The starting nanobody lies across a largely helical face of a haemophore haem-binding domain-containing protein from Mycobacteriaceae.

Target: MGSAFAGALAAAMLCGSAGTAAAAPAGCTAADLARVSASVATDTETYLTAHSDVNEFFTSLKTMPAEQVQSSVESYMDSHPQVHDDLKKIRQPRNDLQKRCNWSSDELPD

Starting binder: EVQLVESGGGVVQPGGSLRLSCVASRILGIIDLMAWYRQTPGNQRDWLATIVLDGSTYYADSVKGRFTVSRDNAKNTVYLQMNSLRPEDTALYYCRDGFDKYWGQGTLVTVSS

Nothing here was made or tested; all structures and binding effects are predictions. Numbering is sequential along each chain, not by antibody convention.

The binder's CDR2 covers target Phe58, Leu61 and Lys62, while its framework Tyr37 and Trp47 lean on target Gln70. In CDR3, Phe99 nestles among target Met77, His84, Leu87 and Lys88. Binder Asp32, Asp54, Arg96 and Lys101 form salt bridges with target Arg91, Lys62, Glu74 and Asp78, respectively. Each design modifies the parent, the best binder so far.

## Design 1

Leu28→Tyr/Gly29→Leu/Tyr58→Val/Phe99→Met changes two residues grazing target Asn95, a tyrosine against target Leu61, Ala66 and Val69, and the nestled phenylalanine. The variant is expected to fall far short of the parent in binding. No reliable pose emerges, though losing two packed rings may contribute.

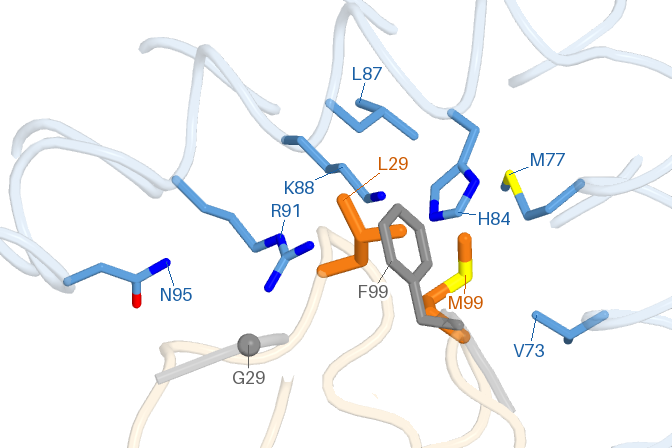
Phe99→Met and Gly29→Leu near target Met77, His84 and Asn95, with old side chains gray, new ones orange and target residues blue. Here and below, any dashes link polar atoms that lie close in one sampled model; the description keeps to bonds found in a majority of the models.

## Design 2

Thr50→Pro/Leu53→Ile replaces a hydrogen-bond partner of target Gln70 and a leucine against target Phe58. Predicted binding is far weaker than the parent's. The binder cannot be placed confidently; proline may disturb the strand leading into CDR2.

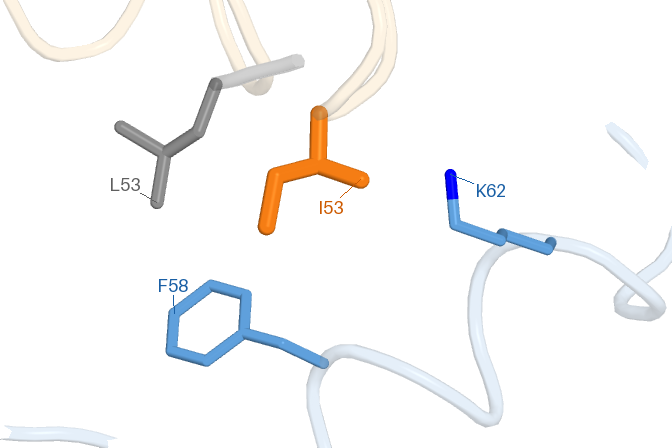
Leu53→Ile beside target Phe58 and Lys62.

## Design 3

Ile30→Asp/Tyr58→Met alters a residue brushing target Lys88 and the ring over target Leu61, Ala66 and Val69. With these substitutions, engagement will likely be impaired. The pose is uncertain, so contacts cannot explain the loss.

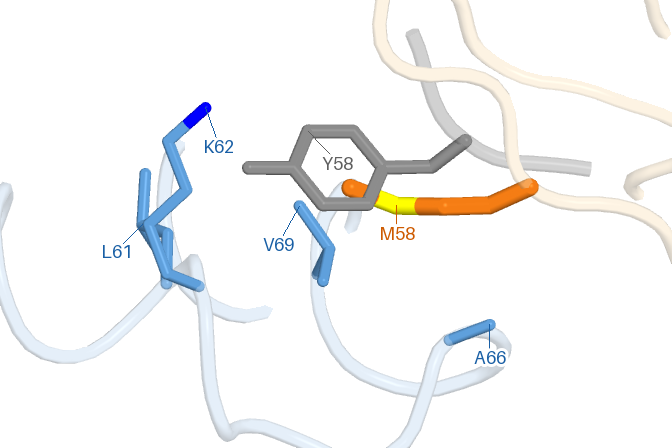
Tyr58→Met beside target Leu61, Ala66 and Val69.

## Design 4

In Ile27→His/Ala35→Gly, the outgoing isoleucine grazes target Lys99 and the alanine rests on target Gln70. The change seems to help predicted binding, and this becomes the parent. His27 and Gly35 only brush target Asn95 and Gln70, but binder Asp32 now packs against target Arg91, and binder Lys75 pairs with target Asp110. Removing a methyl may let the binder settle better.

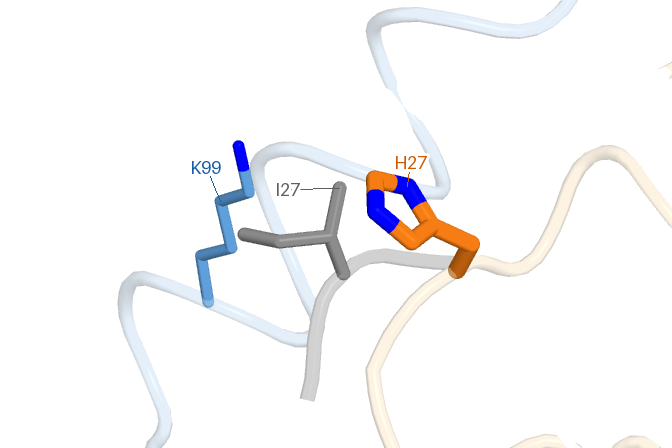
Ile27→His near target Lys99.

## Design 5

His27→Ile/Gly29→Ser/Gly35→Ala/Lys101→Gly reverses both substitutions, changes a glycine skimming target Arg91 and removes the bridge to target Asp78. Binding is expected to fall well below the parent's. There is no dependable pose; the reversals plausibly account for some of the large drop.

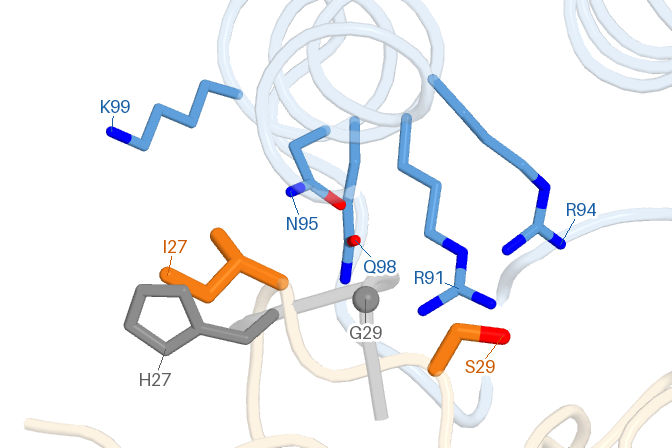
His27→Ile and Gly29→Ser near target Arg91, Arg94 and Asn95.

## Design 6

Next comes Ile31→Leu/Leu33→Pro/Tyr58→Arg. Ile31 has no steady partner, Leu33 touches target Gln70 and Val73, and Tyr58 covers target Leu61, Ala66 and Val69. This variant is predicted to bind more tightly and becomes the parent.

The pose shifts. Leu31 reaches target Thr44 and Phe58, while Pro33 meets target Leu61 and Val69 and makes a backbone hydrogen bond to Gln70. Arg58 keeps only target Ala66. CDR1 apparently takes over hydrophobic surface that the tyrosine vacates.

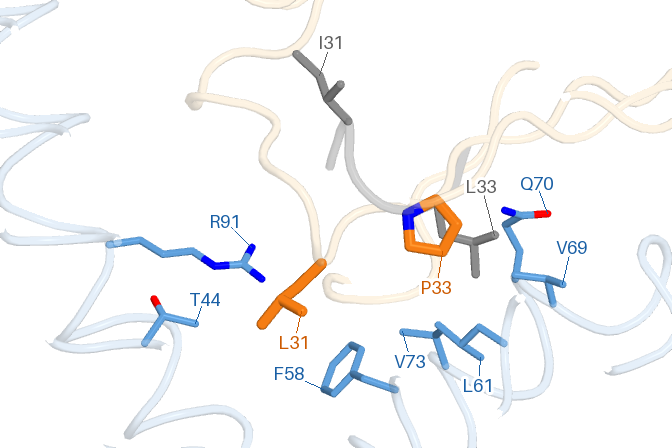
Ile31→Leu and Leu33→Pro near target Phe58, Leu61 and Gln70, with the old binder overlaid on the new pose.

## Design 7

Leu31→Thr/Pro33→Ile/Arg58→Tyr/Phe99→Gly replaces those three newly placed residues and strips the ring from beside target Met77 and Leu87. Engagement will likely be preserved at about the same level, and the parent stays.

In another shifted pose, Thr31 meets target Arg91, Ile33 meets target Gln70 and Val73, and Tyr58 regains its patch. Gly99 retains a backbone hydrogen bond to target His84. Binder Asp32 moves against target Met77 and Leu87, perhaps compensating for the ring.

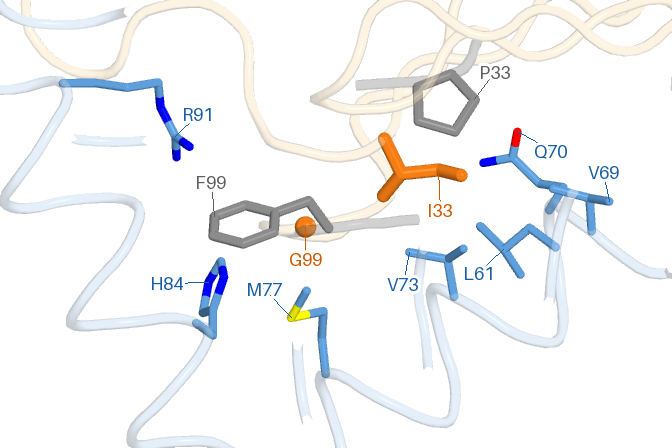
Phe99→Gly and Pro33→Ile near target Gln70, Met77 and His84.

## Design 8

Leu31→Arg/Pro33→Ala/Phe99→Val/Asp100→Thr changes the residues against target Phe58, Leu61 and Met77, plus a hydrogen-bond partner of target His84. This seems to hurt predicted binding badly. No convincing pose results; arginine may be unwelcome on the nonpolar patch that suits Leu31.

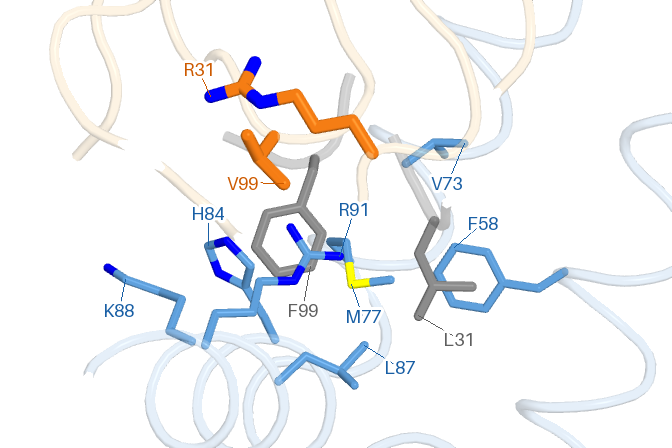
Phe99→Val and Leu31→Arg near target Phe58, Met77 and Arg91, with the variant overlaid on the parent's pose.

## Design 9

Gly29→Phe/Val52→Ile/Leu53→Phe/Lys101→Gly enlarges two residues lacking steady contacts and one grazing target Phe58, and removes a lysine against target Glu74 and Asp78. The variant is expected to surpass the parent in binding, and all four substitutions carry forward.

Phe29 lies against target Val40, Arg91, Arg94 and Asn95. Ile52 meets target Leu61 and Lys62, and Phe53 meets target Thr59 and Lys62. Arginine and lysine offer long hydrocarbon stems for packing, and the added burial probably outweighs the lost salt bridge.

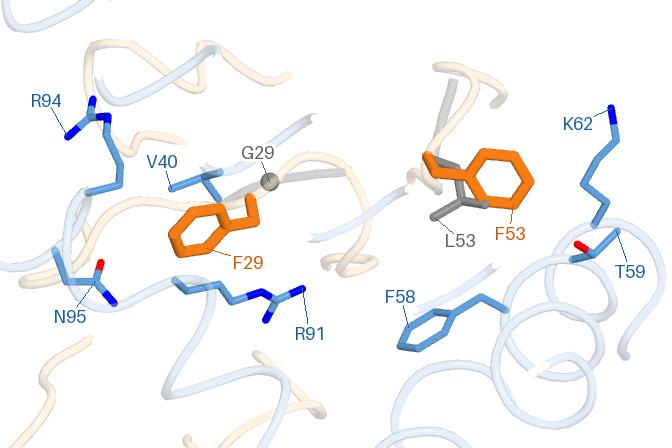
Gly29→Phe and Leu53→Phe near target Val40, Thr59, Lys62 and Arg94.

## Design 10

Asp54→Trp/Arg58→Val replaces the salt-bridge partner of target Lys62 and an arginine that now hydrogen-bonds to the backbone of target Leu61 and Met64. Modelled binding is far weaker than the parent's. Trp54 and Val58 still touch target Lys62 and Ala66, respectively, but packing apparently cannot replace those polar bonds.

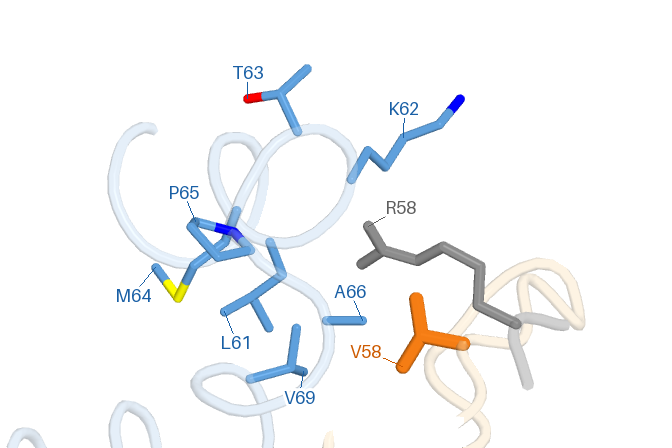
Arg58→Val beside target Leu61, Met64 and Ala66.

## Design 11

Gly98→Ile/Asp100→Asn changes a glycine whose backbone hydrogen-bonds to target Gln70 and Glu74, and the aspartate bonded to target His84. Engagement will likely be severely impaired. The pose shifts, Ile98 trades its bonds for packing against target Gln70 and Val73, and Asn100 scarcely reaches target His84. A side chain at 98 probably holds the loop off the helix.

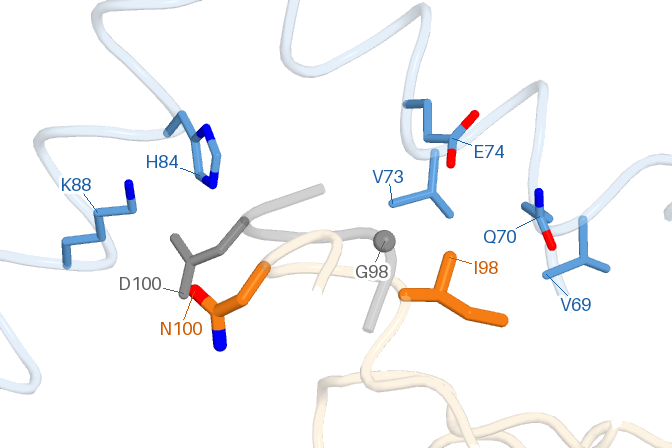
Gly98→Ile and Asp100→Asn near target Gln70, Glu74 and His84.

## Design 12

Phe29→Val/Leu31→Asp/Ile52→Leu/Arg96→Lys alters residues packed against target Val40, Phe58, Leu61 and Ser71, respectively. The change seems to hurt predicted binding. Val29 makes no steady contact, and Asp31 leaves target Phe58 to pair with Arg94. Leu52 still meets target Lys62 and Lys96 still bridges to target Glu74, so lost CDR1 packing is the likelier cause.

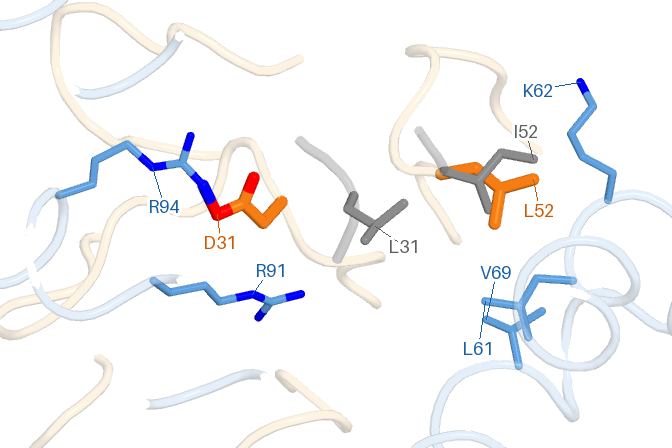
Leu31→Asp and Ile52→Leu near target Lys62 and Arg94, with the old binder overlaid on the new pose.

## Design 13

Phe53→Asp/Arg58→Tyr/Gly101→Glu replaces the ring on target Thr59 and Lys62, the backbone-binding arginine and a glycine skimming target Glu74. The variant is expected to bind far less well than the parent. Asp53 finds no steady partner, Tyr58 packs without those hydrogen bonds, and Glu101 approaches target Glu74 and Asp78. Charge repulsion probably compounds the lost contacts.

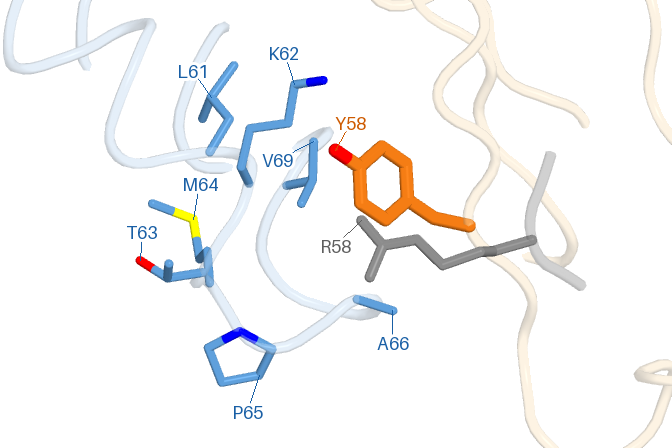
Arg58→Tyr beside target Met64, Ala66 and Val69.

## Design 14

Ile52→Met/Arg58→Met/Asp100→Val changes packing at target Leu61 and Lys62, and the residues hydrogen-bonded to the target's backbone and His84. Computed binding is much weaker than the parent's. Met52 keeps the packing and adds target Val69, but Met58 and Val100 lose their hydrogen bonds, the more plausible cost.

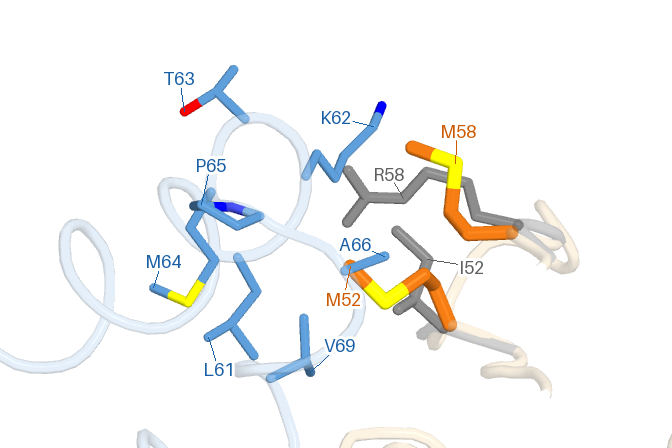
Arg58→Met and Ile52→Met near target Leu61, Lys62 and Met64.

## Design 15

Phe29→Ser/Pro33→Val/Ile52→Val/Phe53→Leu changes four residues packed around target Arg94, Val69, Leu61 and Thr59, respectively. Engagement will likely suffer greatly. Ser29 and Val52 make only glancing contact, Val33 loses target Leu61 and Val73, and Leu53 moves to target Phe58. The interface probably buries too little nonpolar surface.

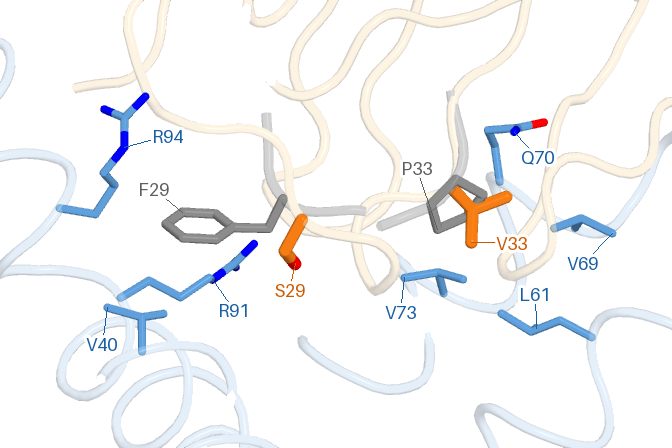
Pro33→Val and Phe29→Ser near target Val40, Val69 and Arg91.

## Design 16

In His27→Gln/Gly35→Gln, the outgoing histidine packs against target Arg94 and hydrogen-bonds to it and Asn95, while the glycine brushes target Gln70. This seems very damaging to predicted binding. Without a trustworthy pose, crowding at binder position 35 is only a guess.

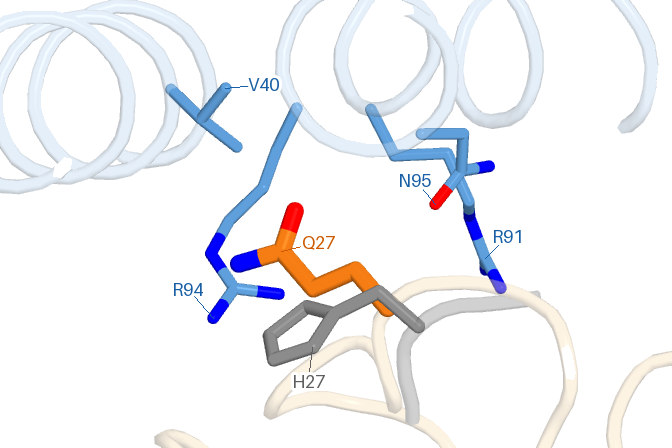
His27→Gln near target Arg94 and Asn95.

## Design 17

Gly98→Val/Phe99→Gln replaces the glycine bonded to target Gln70 and Glu74 and the ring beside target Met77. Binding is expected to fall far short of the parent's. Val98 packs against the helix without the backbone bonds, and Gln99 only hydrogen-bonds to target Arg91. Since Design 7 tolerates losing the ring, albeit in another pose, Val98 may be the greater problem.

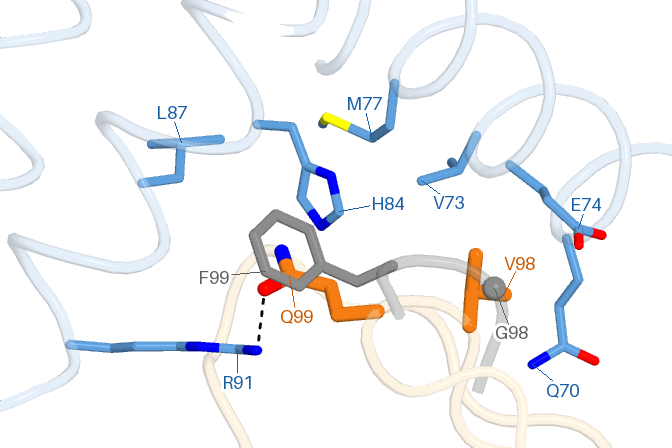
Phe99→Gln and Gly98→Val near target Glu74, Met77 and Arg91.

## Design 18

Gly35→Arg/Gly98→Asp adds side chains to two glycines beside target Gln70. The variant is predicted to bind far less tightly than the parent. Both newcomers touch that glutamine, but hydrogen bonds from binder positions 34, 50 and 98 disappear, suggesting that bulk here wedges the surfaces apart.

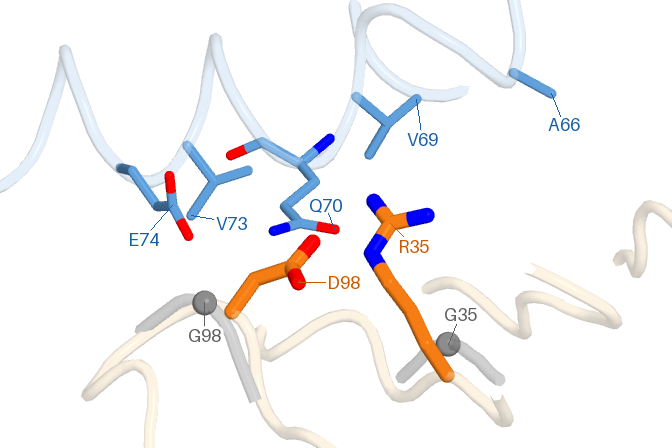
Gly98→Asp and Gly35→Arg near target Val69, Gln70 and Glu74.

## What the predictions favor

Design 9 is the best overall, with a confidently modelled interface and predicted binding far better than the start's.

Final binder: EVQLVESGGGVVQPGGSLRLSCVASRHLFILDPMGWYRQTPGNQRDWLATIIFDGSTRYADSVKGRFTVSRDNAKNTVYLQMNSLRPEDTALYYCRDGFDGYWGQGTLVTVSS

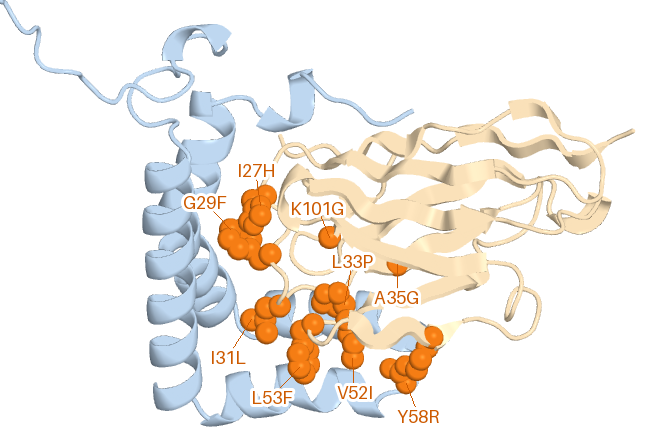
The final complex, target pale blue and binder pale orange, with side chains that differ from the start as orange spheres.

Because substitutions come in groups, individual preferences are inferred. The predictions favor a close backbone approach to target Gln70, with glycine at binder positions 35 and 98 and proline at 33. Around this they favor nonpolar packing: binder Phe29 against target Val40 and the neighbouring arginines, Leu31 on target Phe58, and Ile52 and Phe53 around target Lys62. Binder Phe99 suits the patch at target Met77 and Leu87, though one rearranged design manages without it.

Polar side chains are favored where they have partners. Binder His27, Asp32, Asp54, Arg96 and Asp100 meet target Arg94, Arg91, Lys62, Glu74 and His84, respectively, and binder Arg58 donates hydrogen bonds to the backbone of target Leu61 and Met64. The predictions argue against adding bulk at binder positions 35 and 98, trimming several packing residues together, swapping bonded polar groups for hydrophobic ones, or placing an acid near target Glu74 and Asp78.